Client: The target is nucleoside 2-deoxyribosyltransferase from the Pseudomonas syringae group: MTLGRTPHETAQQIYSMNVAMIHRCAAVLVNLNVFRGLEPDSGSAFEVGMAVALNKPVWAYFEPVTSLRELVSHDEHGFDRDGFMVEDFDLPRNLMLACSWAGTSSTVELGAEALARYLNGLKVMPGE

The starting minibinder is: MTNKERRKKVLKIPLEVLKENGIFVPVVQPSPERGGEVDKVFFVLKEDEEEFLKLHNEHMALQ

Computed backbone of the complex, before any changes:
């Protein structure tokens, strides 16, 4: 019996295939709902950055659409219970994500429609 | 909204909406870590669909 693929080697394969799919797609609609805390999935955040760097349009979906200052509890000086400052840019996600996406929608269904319109030269209407 | 409620709202992406113009084919990638909730949807040019699905199917087999 050959030595089988380790868990780390399996992860490397999965990573490589995700990268290949991002390279081959025209655009991607990404779930940025919070996961295991107050942040979106870190793998999804990485993939947004990669897609943006490859000039692939990224559309995000998540709800509720509220600023980080509304989402994360903080004191009157903007610091949470652990002493970390909550971003105050009137953005619903970390600025690296919110400044890089082509648009957002509240659901995957609305996001798919909006991204399809964006790709076909239609502009996303205000309030979508 | 709880994660359970979120999963119930995201039952299936309507194919007709995603295929409306026929230029792009949506490829849905679920997240096992999120209980099968949609993780992302790749928009793929129709001419690339066959090759992309081969890659995606191999990827899903590793999950």

Consultant: Every structure and outcome here comes from a predictive model, with no binding measured.

Client: What does p.Leu18Ala/p.Phe24Tyr/p.Glu58Pro do to the binder?

Consultant: It is inferior by the score, so the starting design remains the parent. Position 18 has no lasting contact either way, and Tyr24 rests on target Ala26 and Leu119 as Phe did. Pro58 loses target Met17, while binder His59 loses target Met17 and Met21. Proline may distort the second helix.

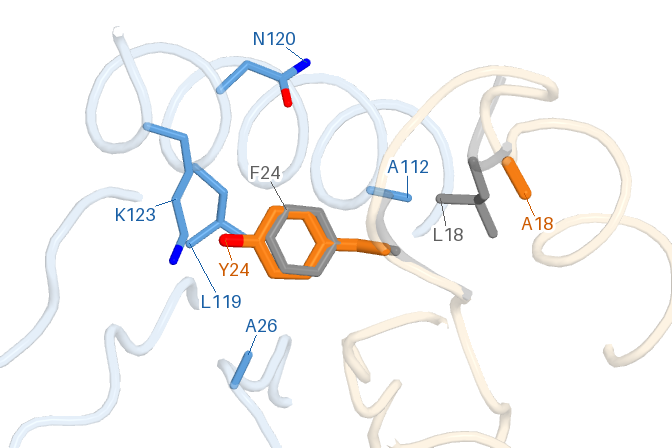
Binder changes p.Phe24Tyr/p.Leu18Ala near target Ala26 and Leu119, with old side chains gray, new ones orange and target residues blue. The close-ups each come from a single predicted structure, whose polar contacts are dashed; a bond that most other predictions lack is treated as absent in the text.

Client: And p.Arg6Thr/p.Pro14Arg/p.Lys40Arg?

Consultant: By the score, this step is inferior. Thr6 gains a hydrogen bond to target Glu109, but Arg14 gives up proline's contact there. Arg40 keeps the salt bridge to target Glu47 and adds target Asn18 and Val30. Binder Phe24 shifts from target Ala26 and Leu119 to Leu115, which may offset the gains.

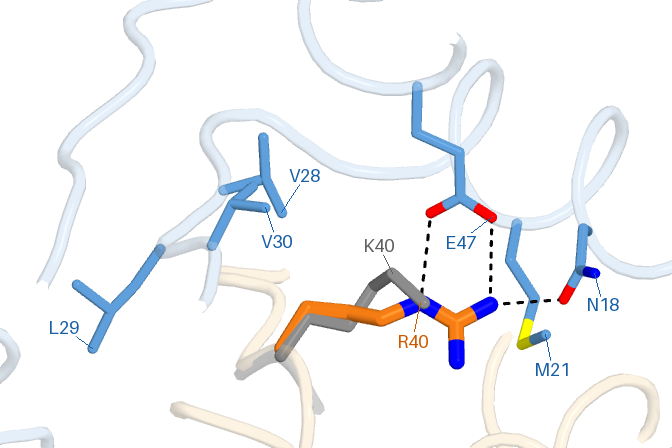
Binder p.Lys40Arg with target Asn18, Val28, Val30 and Glu47.

Client: What about p.Val10Trp/p.Glu37Tyr/p.Lys40Tyr?

Consultant: That is far inferior by the score. Trp10 reaches target Glu109, and position 37 still only grazes target Asn31. Tyr40 lies against target Val30, Ser44 and Glu47 but cannot form lysine's salt bridge. Leaving that acid unpaired is a plausible cost.

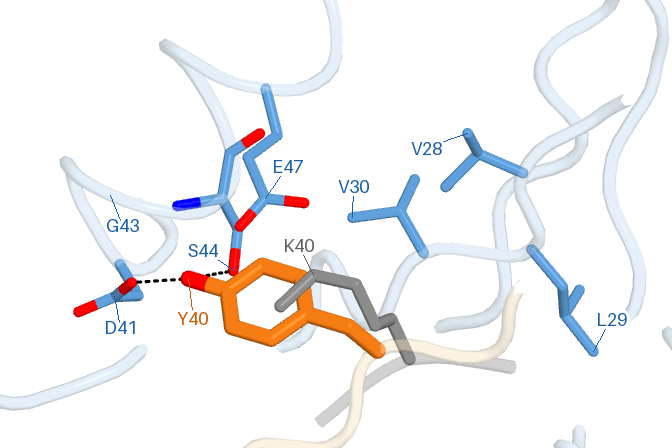
Binder p.Lys40Tyr with target Val30, Ser44 and Glu47.

Client: How does p.Arg34Tyr/p.Val38Ser/p.Phe43Leu fare?

Consultant: The score rates it far inferior. Tyr34 adds contacts with target Asn31 and Asp41, but Ser38 loses the backbone hydrogen bond to target Tyr61, and Leu43 no longer covers target Ala27 and Ala112. Binder Asp39 also loses its backbone pairing with target Asn31, suggesting that the strand joining the two proteins frays.

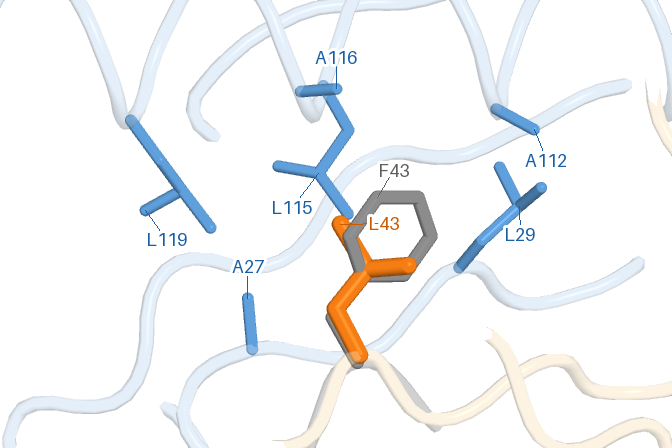
Binder p.Phe43Leu with target Ala27, Ala112, Leu115, Ala116 and Leu119.

Client: Next is p.Val44Leu/p.Phe52Val/p.Leu62Thr.

Consultant: It falls far below the parent by the score. Leu44 picks up target Cys25, and Thr62 keeps target Gln13 and Ile14. The smaller Val52 loses target Cys25, while binder Leu55 leaves target Ala20 and Met21. Looser hydrophobic packing along the second helix may be responsible.

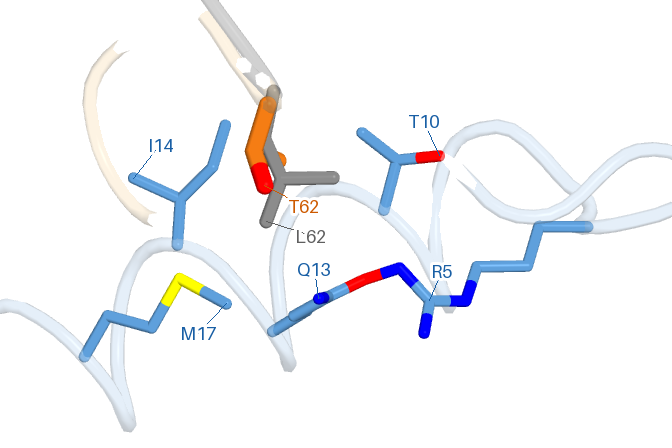
Binder p.Leu62Thr with target Gln13, Ile14 and Met17.

Client: What happens with p.Lys12Glu/p.Phe24Tyr/p.His59Tyr?

Consultant: This step is superior by the score, and all three changes enter the new parent. Glu12 makes no lasting contact, and Tyr24 matches Phe. Tyr59 adds target Asn18 to the Ile14, Met17 and Met21 that histidine touches, and its larger ring may suit this mostly nonpolar patch. The binder's first helix also engages target Glu109 through Arg6, Val10 and Ile13. No single change can be credited.

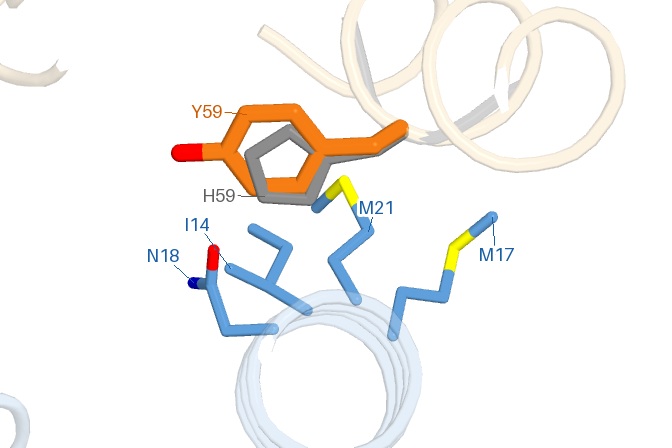
Binder p.His59Tyr with target Ile14, Met17, Asn18 and Met21.

Client: And p.Val38Ile/p.Tyr59His/p.Ala61Lys on that parent?

Consultant: The result is inferior by the score. Ile38 keeps valine's contacts and adds a backbone hydrogen bond to target Asn31, while position 61 stays off the interface. His59 hydrogen-bonds to target Asn18 but loses target Ile14, hinting that nonpolar coverage matters more here than a polar bond.

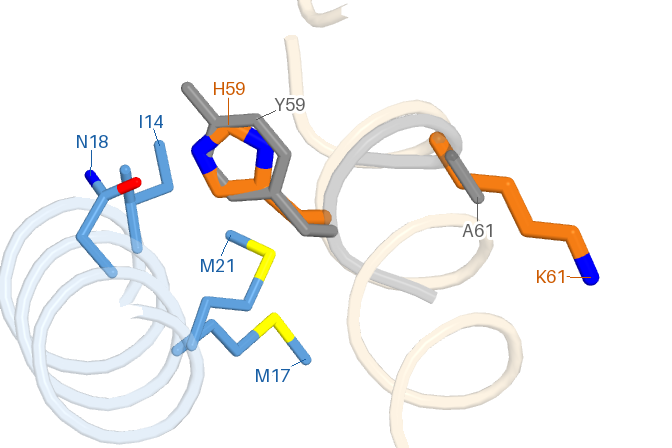
Binder p.Tyr59His/p.Ala61Lys with target Ile14, Met17, Asn18 and Met21.

Client: What of p.Pro14Ala/p.Ile23Leu/p.Pro32Val?

Consultant: By the score it is superior, and it becomes the parent. Ala14 only brushes target Ala112, where proline packs firmly, and position 32 remains without a steady partner. Leu23 now meets target Lys123, and binder Asn21 gains a hydrogen bond to target Asn120. Removing proline may let the first helix settle, though the changes are not tested separately.

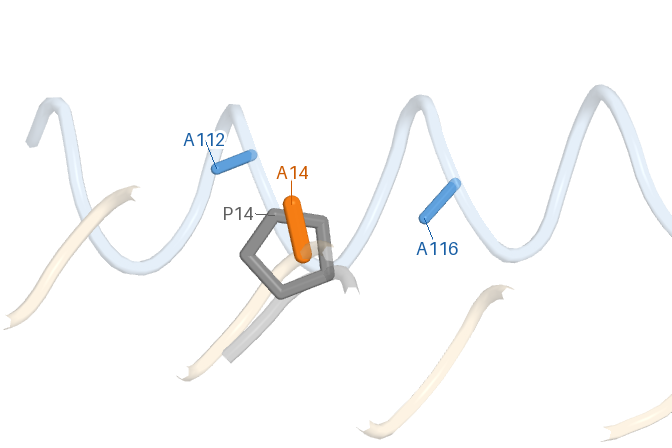
Binder p.Pro14Ala with target Ala112 and Ala116.

Client: How about p.Arg6Gly/p.Ala14Gly/p.Asp39Gly?

Consultant: It proves far inferior by the score. Gly6 loses target Val108 and the salt bridge to target Glu109, and Gly14 loses alanine's light contacts. Gly39 still pairs with the backbone of target Asn31. Glycine's flexibility may unsettle the first helix, where binder Lys9 and Ile13 also leave target Glu109.

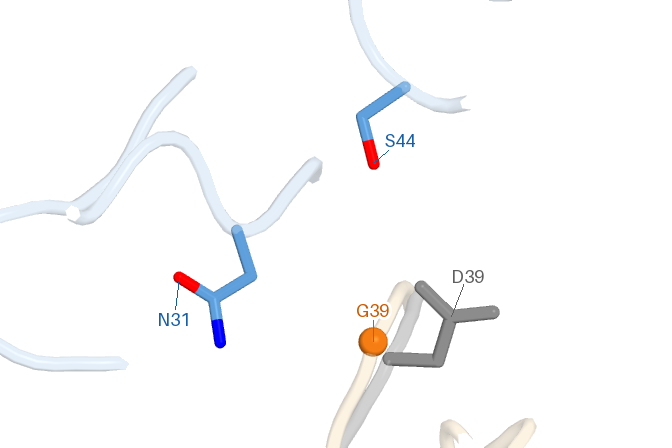
Binder p.Asp39Gly with target Asn31 and Ser44.

Client: And p.Gln29Glu/p.Val38Thr/p.Phe43Trp?

Consultant: The score marks it inferior. Position 29 stays marginal, and Thr38 keeps valine's contacts while adding a backbone bond to target Asn31. Trp43 extends to target Leu29 and Ala112, so its contacts do not explain the decline. Binder Asp39 moves near target Glu47, and those like charges may contribute.

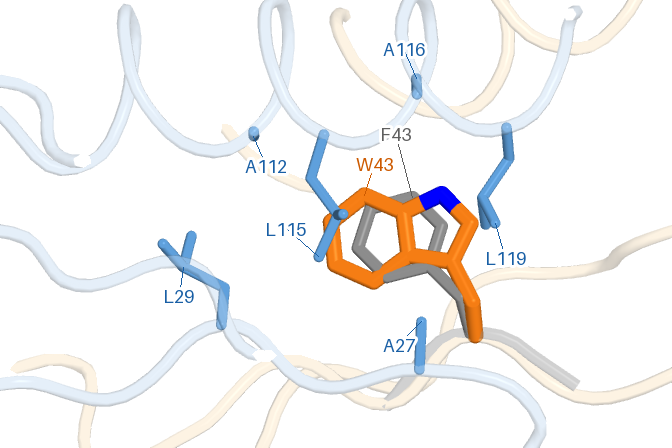
Binder p.Phe43Trp with target Ala27, Leu29, Ala112, Leu115, Ala116 and Leu119.

Client: What comes of p.Phe42Leu/p.Leu45Ala/p.His56Tyr?

Consultant: This too is inferior by the score. Leu42 retains target Met21, Cys25 and Val28, Tyr56 retains target Met21, and Ala45 loses only a faint touch on target Ala26. These contacts explain little, although binder Arg6 also lets go of target Val108 and Glu109.

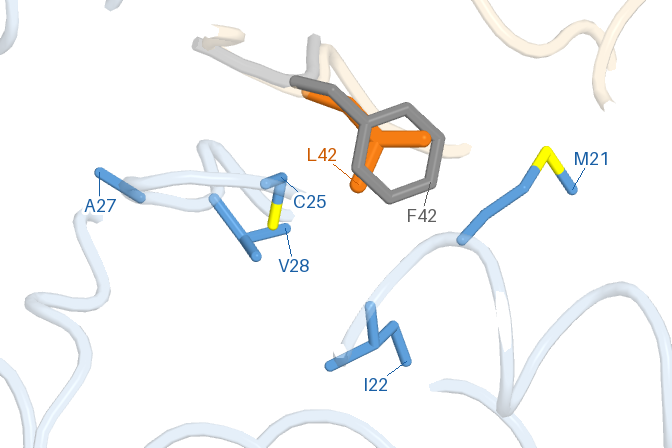
Binder p.Phe42Leu with target Met21, Cys25 and Val28.

Client: Then p.Arg6Lys/p.Val10Leu/p.Arg34Lys?

Consultant: By the score, it is far inferior to the parent. Lys34 trades a hydrogen bond to target Asn33 for a salt bridge to target Asp41. Lys6 loses arginine's hold on target Val108 and Glu109, and Leu10 keeps only a trace of valine's packing there. Positive charge alone seems insufficient at position 6.

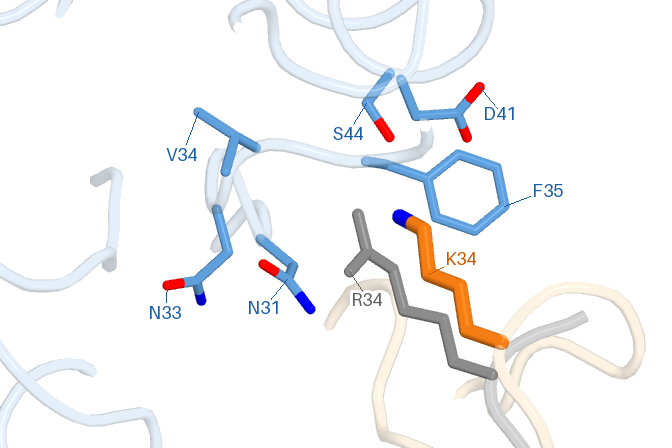
Binder p.Arg34Lys with target Asn33, Phe35 and Asp41.

Client: What does p.Leu23Asp/p.Asp39Glu/p.Phe43Met give?

Consultant: A tie by the score, so the parent stays. Asp23 replaces packing on target Lys123 with a salt bridge. Glu39 keeps the backbone pairing but approaches the like charges of target Asp41 and Glu47, so the effects may cancel. Flexible, nonpolar Met43 reproduces phenylalanine's contacts.

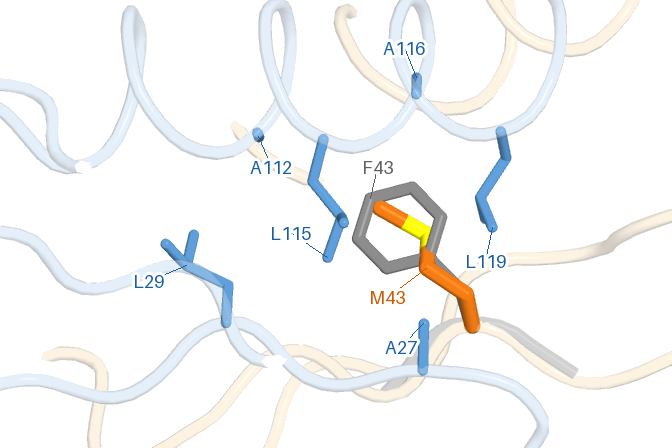
Binder p.Phe43Met with target Ala27, Leu115, Ala116 and Leu119.

Client: And p.Asp48Glu/p.Leu55Phe/p.Tyr59Phe?

Consultant: The score is essentially unchanged. The longer Glu48 forms a salt bridge with target Arg24, Phe55 exchanges target Met21 for Arg24, and Phe59 adds target Ile14 to tyrosine's contacts. The hydroxyl at position 59 appears dispensable.

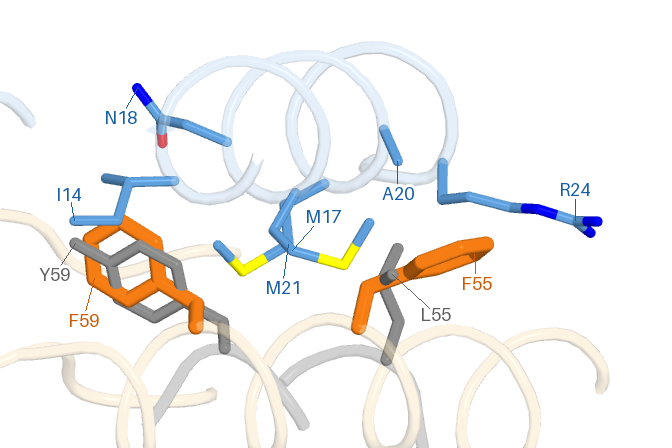
Binder p.Tyr59Phe/p.Leu55Phe with target Ile14, Met17, Met21 and Arg24.

Client: How does p.Val17Gln/p.Tyr59Met/p.Leu62Val compare?

Consultant: It is level with the parent by the score. Gln17 hydrogen-bonds to target Arg117 instead of packing against it, and Val62 keeps leucine's partners. Met59 loses target Asn18 but still covers target Met17 and Met21, so a ring may not be essential.

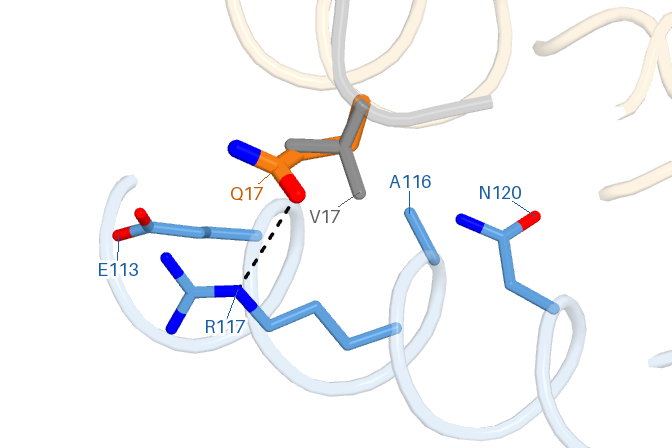
Binder p.Val17Gln with target Glu113, Ala116, Arg117 and Asn120.

Client: What about p.Val38Ile/p.Phe43Met/p.Tyr59Phe?

Consultant: Neither superior nor inferior by the score. Ile38 adds a backbone bond to target Asn31, Met43 misses target Ala116, and Phe59 gains target Ile14. Since Ile38 is tolerated here, its earlier decline more likely involves His59 or Lys61, although the parent differs.

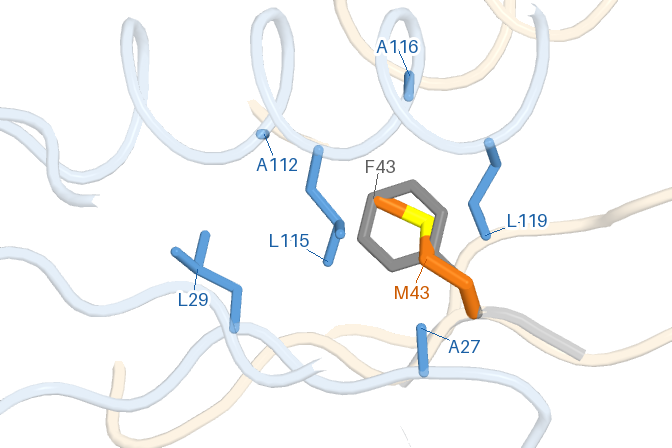
Binder p.Phe43Met with target Ala27, Leu115, Ala116 and Leu119.

Client: And p.Arg6Tyr/p.Glu33Lys/p.Leu55Ala?

Consultant: The score puts it on a par with the parent. Tyr6 keeps target Val108 and Glu109, with a hydrogen bond replacing the salt bridge. Lys33 turns repulsion from target Asp41 into a salt bridge, perhaps compensating for Ala55, which gives up most of leucine's packing on target Met17, Ala20 and Met21.

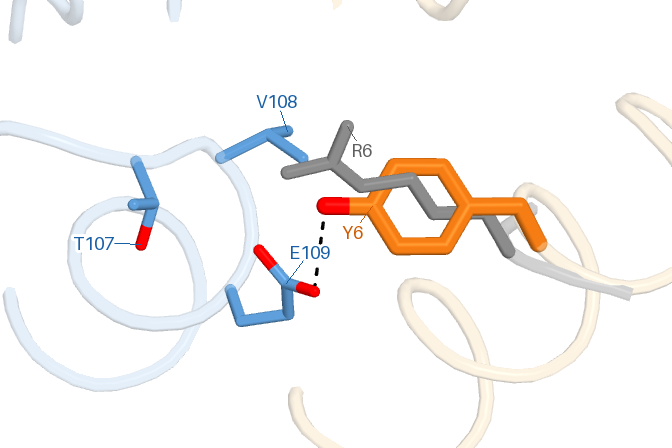
Binder p.Arg6Tyr with target Val108 and Glu109.

Client: Which design is best overall?

Consultant: The parent carrying p.Lys12Glu/p.Pro14Ala/p.Ile23Leu/p.Phe24Tyr/p.Pro32Val/p.His59Tyr. It is far superior to the start by the score, with a confidently predicted interface: MTNKERRKKVLEIALEVLKENGLYVPVVQPSVERGGEVDKVFFVLKEDEEEFLKLHNEYMALQ

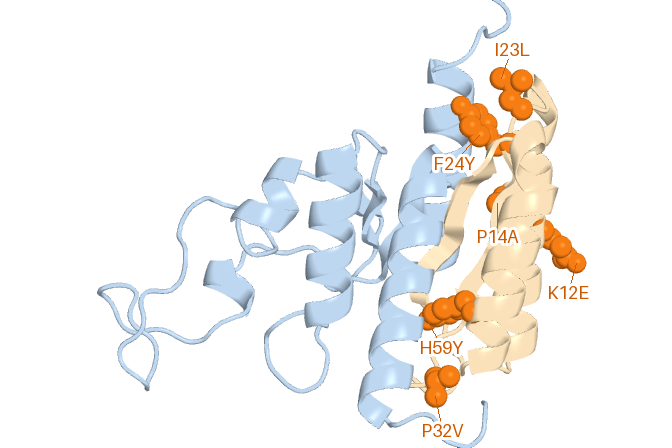
The final complex, with the target pale blue, the binder pale orange and side chains differing from the start as orange spheres.

Client: What does this target want from a binder?

Consultant: The predictions favor a central strand whose positions 39, 41 and 43 pair with the target backbone from Ala26 to Asn31. On it, they favor Lys40 facing target Glu47, Phe42 over target Met21 and Val28, and Phe or Met at 43 against target Leu115 and Leu119.

On the binder's first helix, they favor Arg or Tyr at 6, reaching both target Val108 and Glu109, with Val10, Ala14 and Asn21 bonded to target Asn120. On the second, they favor Phe52 and Tyr, Phe or Met at 59, covering the target's surface around Met17 and Met21.

They disfavor glycine or proline within the helices, a smaller residue at 52, and losing the salt bridge at 40 or the strand pairing. Because changes always come in groups, each preference is an inference.